Designing a Minibinder Against a NUDIX Domain Protein

The target, a NUDIX domain-containing protein from Methanomicrobiales: MPEKPFYLATSALIRDGSGKVLLLKRAADDPINPEKWDLPGGTLDPGETFDRALRREAREETGMRITLRHVAGAGELDLPTKRIAYLIMICDADGTEVDLSPEHEDYAWVDPGEAMAMDLSEQFRGLFLRREDIFR

The starting design, a minibinder of 68 residues: SDEEFLKEIKRIIKSIEESPESANEGSKEALEILKKIIKQAVDSGMMEKEVIKNAMRNAKKLLKILKR

Modelled complex:
Amino acid sequence: MPEKPFYLATSALIRDGSGKVLLLKRAADDPINPEKWDLPGGTLDPGETFDRALRREAREETGMRITLRHVAGAGELDLPTKRIAYLIMICDADGTEVDLSPEHEDYAWVDPGEAMAMDLSEQFRGLFLRREDIFR
Amino acid sequence: SDEEFLKEIKRIIKSIEESPESANEGSKEALEILKKIIKQAVDSGMMEKEVIKNAMRNAKKLLKILKR
Repeated sequence: MPEKPFYLATSALIRDGSGKVLLLKRAADDPINPEKWDLPGGTLDPGETFDRALRREAREETGMRITLRHVAGAGELDLPTKRIAYLIMICDADGTEVDLSPEHEDYAWVDPGEAMAMDLSEQFRGLFLRREDIFR
Repeated sequence: SDEEFLKEIKRIIKSIEESPESANEGSKEALEILKKIIKQAVDSGMMEKEVIKNAMRNAKKLLKILKR
């Protein structure tokens, strides 16, 4: 039998210009990782490239326009019925005002070191362990 | 054709495997996960062309970014 499906998603490490990055707290009723801290992002629509998906998701989830700079890394979430691969991009925002969508219940601008102390979704933890790669 | 599609798949996988040594750890991780998706789809015997096409499209875009 074929293995469970493998989906592609993208996430943004959005920088505020002072060295902080944006985290979003998943809503309590989310079936996946409720109340864990995520990067803005989501799954790609059919035919969509990761850059288009990421700009779309950032607008939907935070109201922000972002500039993609370079690759931060990748992550993987292994769920009972599916696997999700995350392409993670370093991005800059044109401001720090967040207009949060209902999928998330809170947000925070955090120092990358502080991010490691938060309850991050597992696919993102390895990213923050390699902080120097992200911030150079 | 299916034969041309398989040739393109192999070409993209080879390009990922030959990506520049100067690529940072994050970029290498991203390329490896895209390669994993493509190989899983091919190896499963299920030619879900849309899944494979999406992974290939994104791998090509990533490889292009890394050449800069």

The site spanned a set of target strands and the loop and helix beside them. The strands offered a mostly nonpolar surface that included F6, L8, V71, A74, A85 and L87, with the charged E76 and R83 alongside and R130 on a nearby helix. A loop running from target L44 to T49 led into the helix carrying F50 and D51, and the target's N-terminal loop formed another edge.

The starting binder met this site mainly with two helices. On helix 2, I33, L34 and I37 lay against the target's strands, flanked by the polar E29, K36 and Q40. On helix 3, R57, N58, K61 and I65 faced the stretch from target G47 to D51.

Every structure and binding outcome described here came from a computer prediction, and none was measured. Each candidate was made from the best design so far, called the baseline, and compared with it. Mutations always refer to the binder.

The first candidate combined N24K and K36I. As I read the prediction, the pair was a large loss for binding. Binder N24 had only grazed target V71, whereas binder K36 had rested on target F6 and formed a salt bridge with target E76, despite the like charge of R83 nearby. Isoleucine cannot make that bridge, which may have mattered. However, the candidate could not be placed reliably on the target, and neither mutation could be blamed alone. The starting design remained the baseline.

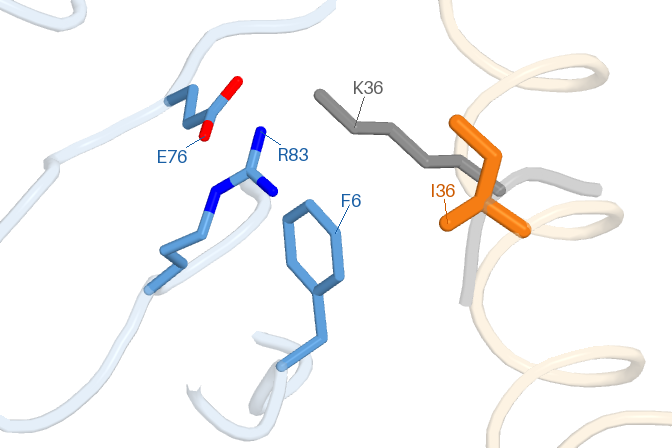
K36I is shown with the old side chain in gray, the new one in orange, and target F6, E76 and R83 in blue. Only one of the repeated predictions is pictured each time, with dashes for its possible hydrogen bonds; only those that persist from model to model count as bonds in the text.

Relative to the baseline, E25P made the predicted interaction neither stronger nor weaker. Binder E25, on helix 2, had no consistent partner on the target. The proline just brushed target R131, and binder I37 picked up a contact with target L8. Proline often disrupts helices, but it was probably tolerated here because the position lay at the helix's beginning. The mutation was not kept.

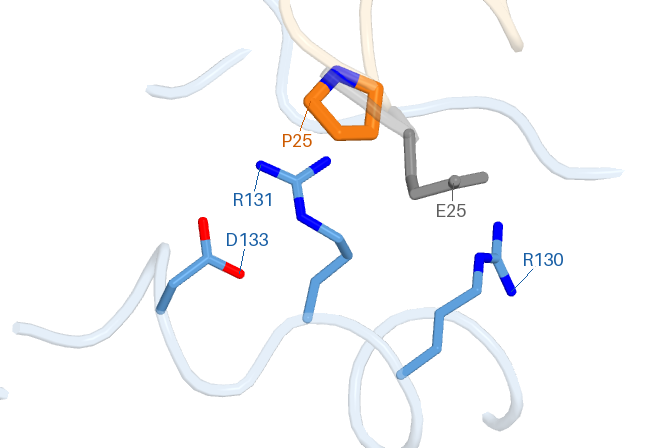
E25P is shown with target R130, R131 and D133.

For E25Q, the computed verdict was that binding held steady. Glutamine keeps roughly the shape of glutamate without its charge, and neither made a lasting contact with the target. The negative charge at this position therefore seemed dispensable. The baseline stayed as it was.

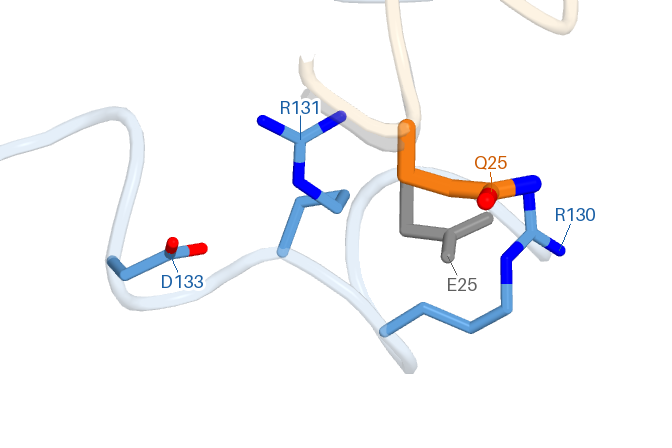
E25Q appears alongside target R130, R131 and D133.

The next candidate carried N24Y and I33W, and to my eye the prediction showed a heavy loss for binding. The tyrosine, in a binder loop, found no stable contact. Binder I33 had sat on target A74 and A85. Tryptophan kept those contacts, reached target L8, Y86 and L87, and hydrogen-bonded to the backbone of A85. But the binder shifted on the target, and its L34 lost hold of target L8 and L87. The bulky ring may have displaced a well-fitted neighbor, although its effect was not separated from that of N24Y. New contacts at one residue did not guarantee a better interface, and the pair was dropped.

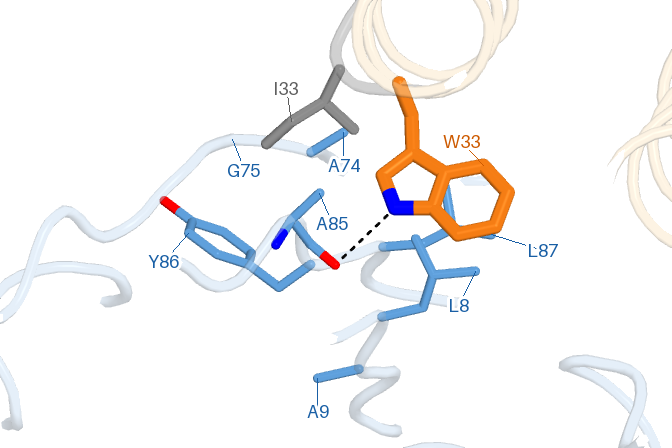
I33W is shown among target L8, A74, A85, Y86 and L87.

Compared with the baseline, E29R made the modelled interaction much weaker. Binder E29 had formed a salt bridge with target R130 and a hydrogen bond to the backbone of target A74. Arginine lost both, and although it touched R130, it brought one positive charge up against another. This single mutation suggested that the site rewarded an acidic side chain here, and E29 stayed.

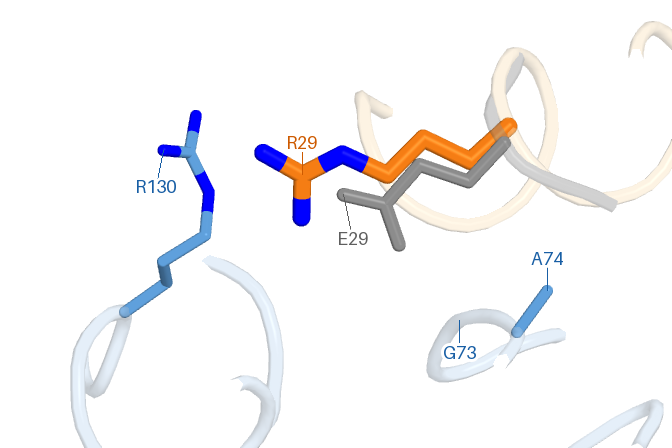
E29R is shown with target G73, A74 and R130.

The verdict on E25Y with R57S was that predicted binding worsened sharply, and no dependable pose emerged. Binder E25 had been free of regular target contacts, while binder R57 had lain along target G47 and T49. Serine is probably too short to cover that loop. The earlier tolerance at position 25 made R57S the likelier cause, but tyrosine was never tried there alone. Both mutations were discarded.

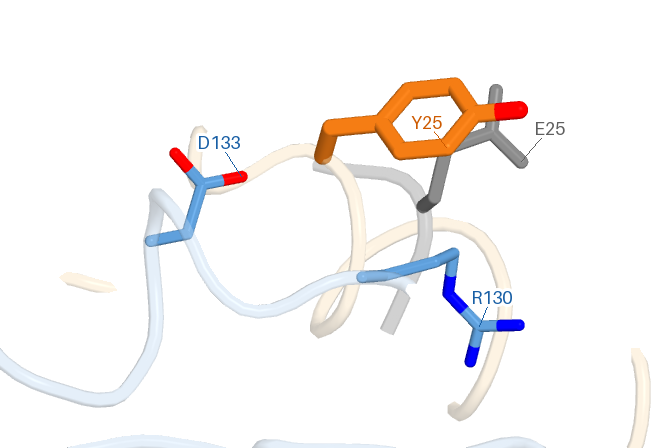
E25Y appears with target R130 and D133.

Next came N58Y and L62H on helix 3, which I took to be a severe loss for predicted binding. Binder N58 had nestled against target L8, T49 and F50 and hydrogen-bonded to the backbone of F50. Binder L62 had lightly touched target F50 and V71. The candidate's placement was uncertain, so its new contacts were unknown. Tyrosine may have been too large for the asparagine's niche, and histidine too polar for the leucine's surroundings. The baseline was unchanged.

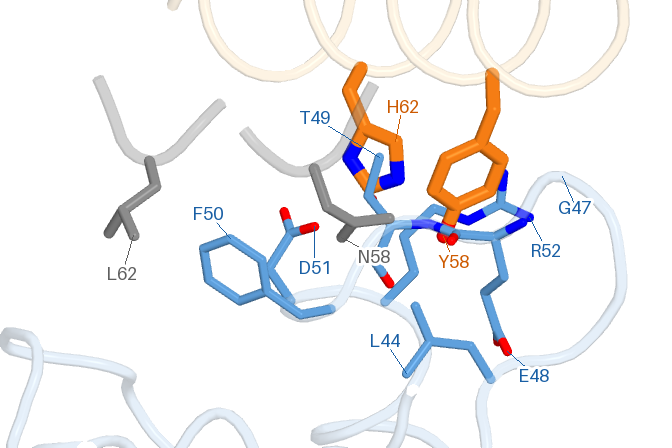
N58Y and L62H are laid onto the earlier design's pose, with target L44, E48, T49, F50 and D51.

Against the baseline, I37V made the predicted interaction stronger. Both side chains rested on target F6, valine being shorter by one carbon, and elsewhere binder E29 gained a contact with target G73. The smaller residue may have let helix 2 settle more comfortably on the strands, though the contacts at position 37 did not themselves explain the gain. This candidate became the baseline.

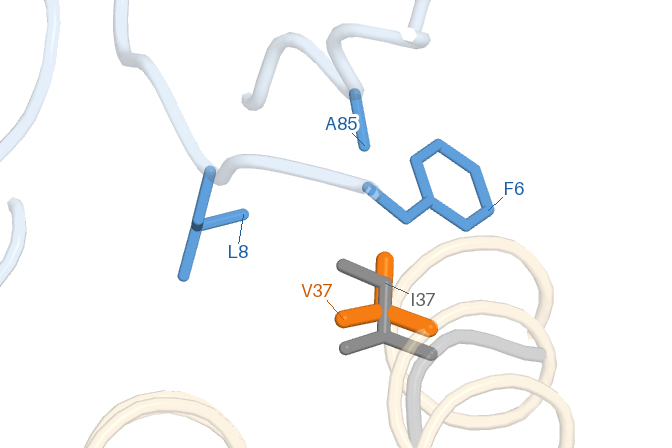
I37V is shown with target F6, L8 and A85.

For A30R with L62H, the computed verdict was much worse binding, with no trustworthy placement on the target. Binder A30 had made only faint contact with target V71, G73, A74 and L87, and in this baseline binder L62 leaned on target F50. An alanine so close to the strands probably left little room for a long, charged arginine. Since L62H had also appeared in an earlier losing pair, either mutation could have been responsible. Neither was kept.

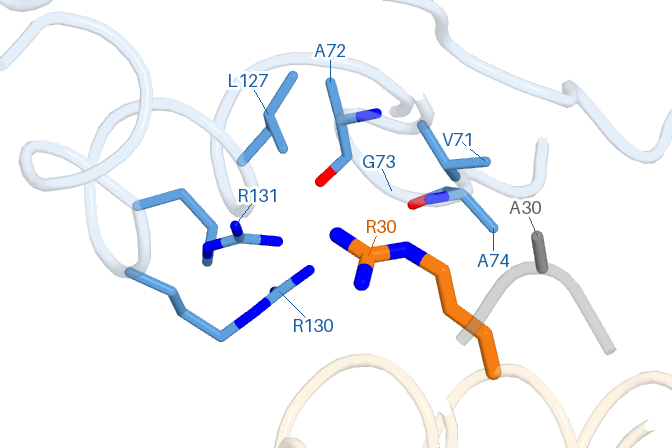
A30R is laid onto the earlier design's pose, with target V71, G73, A74 and R130.

The way I saw it, L34R with N58D was a major loss for predicted binding. Binder L34 had covered target L8 and L87. Binder N58 had also touched target L8, and in this baseline it hydrogen-bonded to the backbones of target E48 and F50. No reliable complex was obtained. Plausibly, the pair put charges against a nonpolar patch, and aspartate also lacks the amide with which asparagine donates hydrogen bonds. The candidate was set aside.

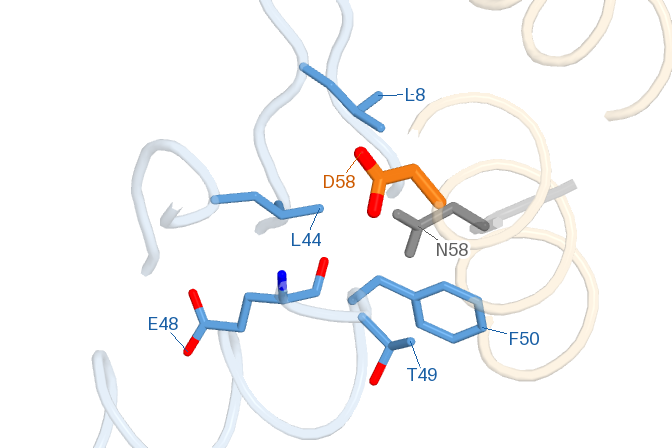
N58D is overlaid on the earlier design's pose, with target L8, L44, E48, T49 and F50.

Relative to the baseline, L62V weakened the modelled interaction. Valine still touched target F50, as leucine had, but binder N58 lost its hydrogen bond to the backbone of target E48. Valine is shorter and less suited to helices than leucine, so it may have altered how helix 3 sat. The leucine was retained.

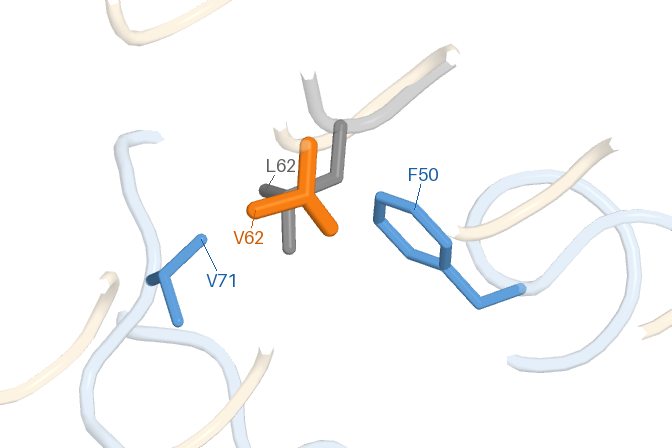
L62V is shown with target F50 and V71.

The verdict on S44M with N54L was that predicted binding improved. Binder S44, on helix 2, had made no persistent contact, whereas methionine reached E3, K4 and P5 in the target's N-terminal loop. Binder N54, on helix 3, had only skimmed target L44, D45, G47 and E48, whereas leucine settled against target L8, L44, G47 and E48. Binder R57 also gained a hydrogen bond to the backbone of target G47. Both nonpolar side chains appeared to fill underused space, though their separate shares of the gain were unknown. They joined I37V in the new baseline.

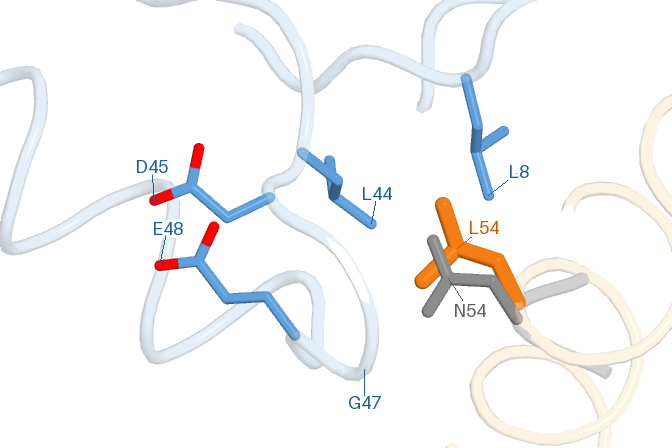
N54L is shown among target L8, L44, D45, G47 and E48.

L62V was then tried on this baseline, and I read the prediction as a loss for binding. Here the leucine had only grazed target F50 and V71, and valine made fuller contact with F50. Binder V37 gained target L8, while binder N58 exchanged target L8 for L87. In both backgrounds, then, valine changed the contacts of N58, which suggested an indirect cost. It was again left out.

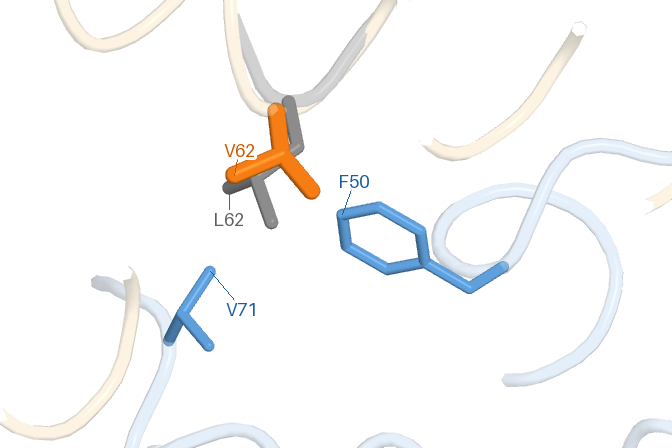
L62V appears beside target F50 and V71.

Next to the baseline, L54D with L62D made the predicted interaction far weaker, and the binder found no convincing pose. Binder L54 had lain against target L8 and L44, near the acidic target E48, and binder L62 had bordered target F50 and V71. Burying a carboxylate costs it its surrounding water, and aspartate is also poor at sustaining a helix. Either effect could have operated at either position. Both leucines stayed.

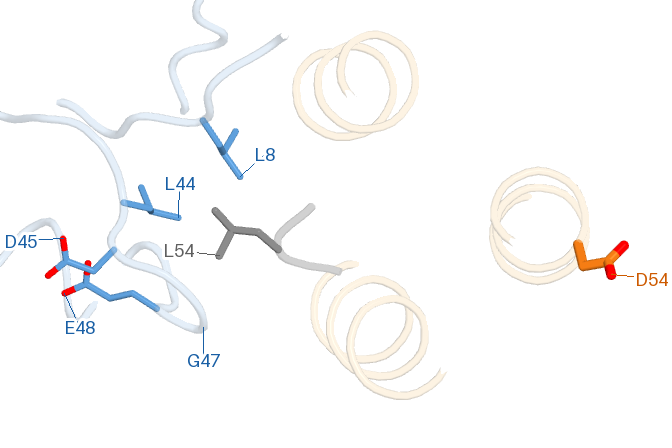
L54D is laid onto the earlier design's pose, with target L8, L44, D45, G47 and E48.

For Q40E, the computed verdict was that binding worsened. Binder Q40 had rested on target F6 and hydrogen-bonded to target R83. Glutamate kept the F6 contact and formed a salt bridge with R83, but it also sat near the negative target E76, and binder K36 now lay close to the positive R83. These repulsions may have outweighed the new bridge. A neutral amide seemed better suited to this patch of mixed charge, and Q40 remained.

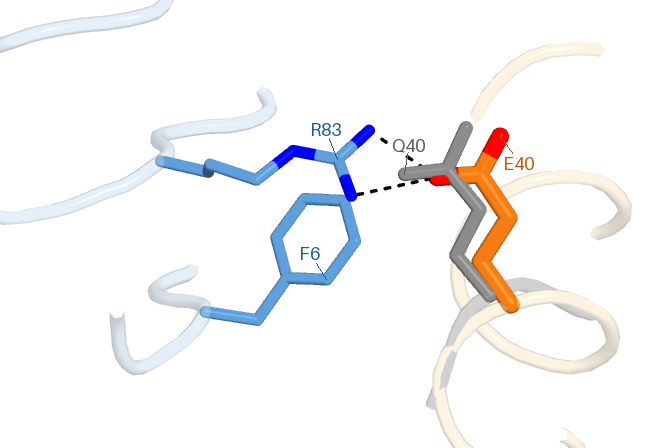
Q40E is shown with target F6 and R83.

E48L, in a binder loop, was by my reading a large loss for predicted binding. The binder's glutamate had scarcely touched target P5, and the leucine had no steady partner, so the contacts did not explain the result. An effect on the binder's own loop or fold was possible, but only a guess. The mutation was dropped.

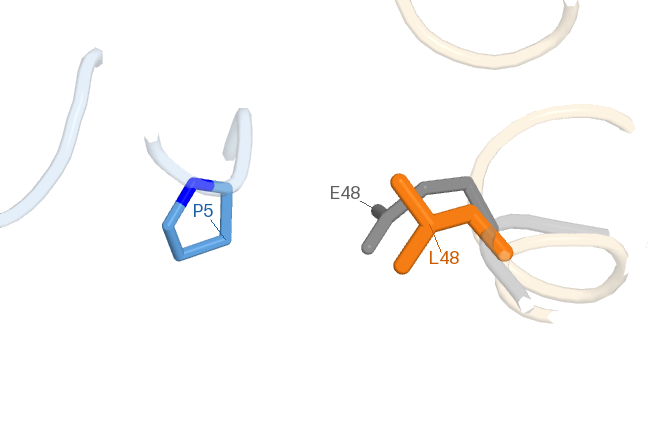
Binder mutation E48L is shown with target P5.

Relative to the baseline, L54Q with K61A made the computed interaction weaker. Glutamine kept contact with target L44 and hydrogen-bonded to the backbone of target D45, but gave up target L8, G47 and E48. Binder K61 had stretched across target T49, F50 and D51 and formed a salt bridge with D51, whereas alanine reached only T49. The new hydrogen bond apparently did not repay the losses at the two positions, and the baseline stood.

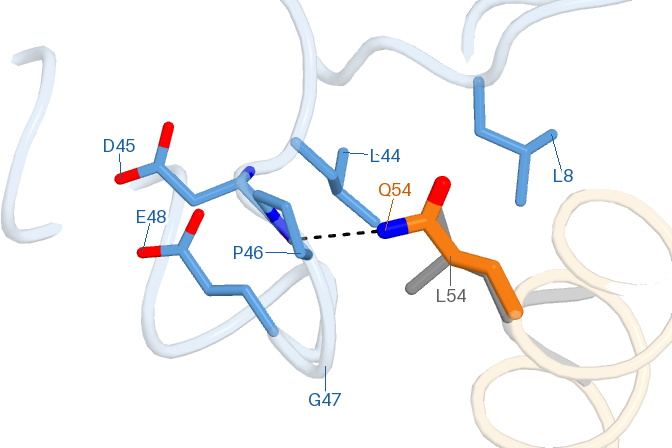
L54Q is shown among target L8, L44, D45, G47 and E48.

The verdict on M44W was that modelled binding worsened greatly. Binder M44 had lain along target E3, K4 and P5. Tryptophan left those residues and met target P2, F6 and R83 instead. Being nonpolar was evidently not enough here, perhaps because a rigid ring could not follow the loop as a flexible chain did. Methionine was retained.

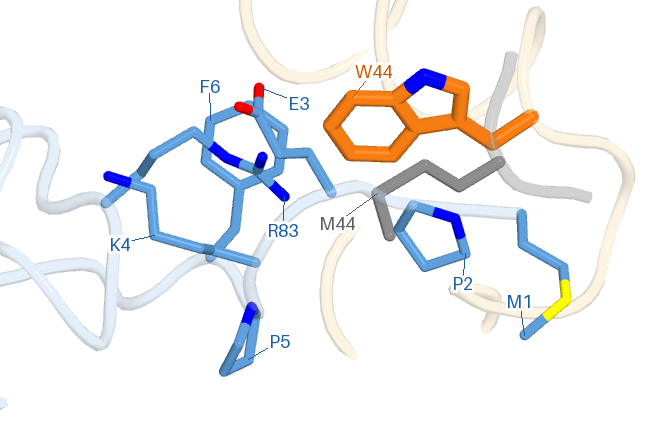
M44W is shown with target P2, E3, K4, P5, F6 and R83.

As I saw the prediction, M44K was a steep loss for binding. Lysine formed a salt bridge with target E3 but lost methionine's contacts with target K4 and P5. Changes also spread along binder helix 2. E29 gained a bridge to target R131 but lost G73, I33 traded target A85 for G75, and target L87 passed from binder L34 to A30. Taken with the tryptophan result, this suggested that position 44 needed a side chain both flexible and nonpolar. The baseline kept M44.

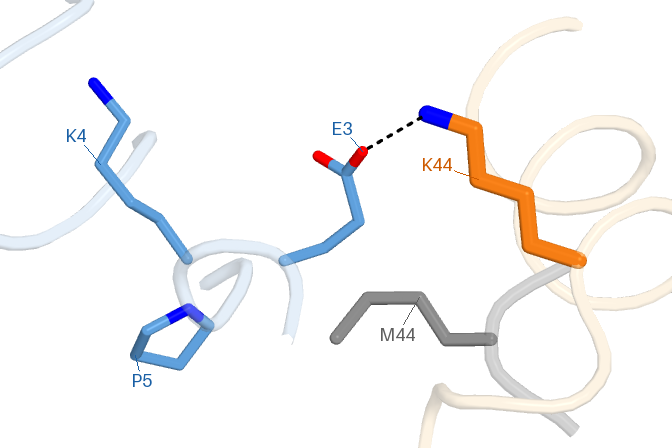
M44K is shown with target E3, K4 and P5.

The best design overall carried I37V, S44M and N54L. It was predicted to bind far better than the starting design, and its interface was modelled with confidence.

Its sequence: SDEEFLKEIKRIIKSIEESPESANEGSKEALEILKKVIKQAVDMGMMEKEVIKLAMRNAKKLLKILKR

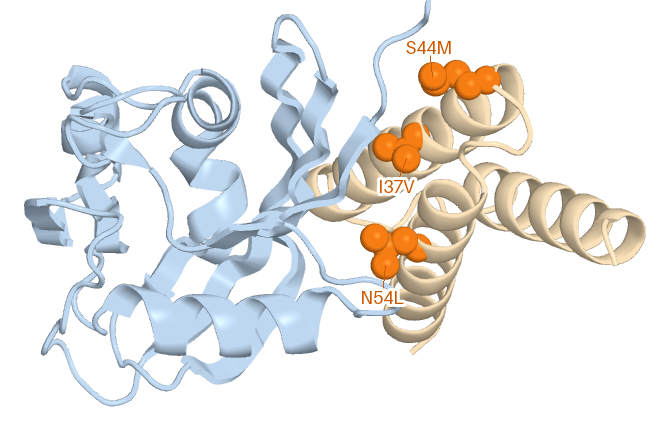
The whole final complex is shown with the target in pale blue, the binder in pale orange, and the side chains that differ from the start as orange spheres.

On binder helix 2, the predictions favored moderately sized nonpolar side chains against the target's strands: I33 on target A74 and A85, L34 on target L8 and L87, and the compact V37 on target F6. Around these, they favored an acid at binder position 29 for target R130, a neutral amide at 40 for target R83, and a flexible methionine at 44 for the N-terminal loop. The best design also kept binder K36 paired with target E76 and a small residue at 30, while position 25 accepted proline or glutamine.

On binder helix 3, the predictions favored leucine at 54 against target L8 and L44, and leucine over valine at 62. Binder R57 and N58 supplied hydrogen bonds to the target backbone, K61 paired with target D51, and the untested I65 rested on target F50. The evidence for binder positions 30, 33, 34, 36, 54, 57, 58 and 61 came from paired mutations and was therefore less certain.

The computed results argued against adding charge over the nonpolar patches, crowding the interface with large aromatic rings, facing target R130 with a positive residue at 29, or replacing the binder's loop residue E48 with leucine. They also argued against gaining a salt bridge at the price of lost packing or a like charge nearby.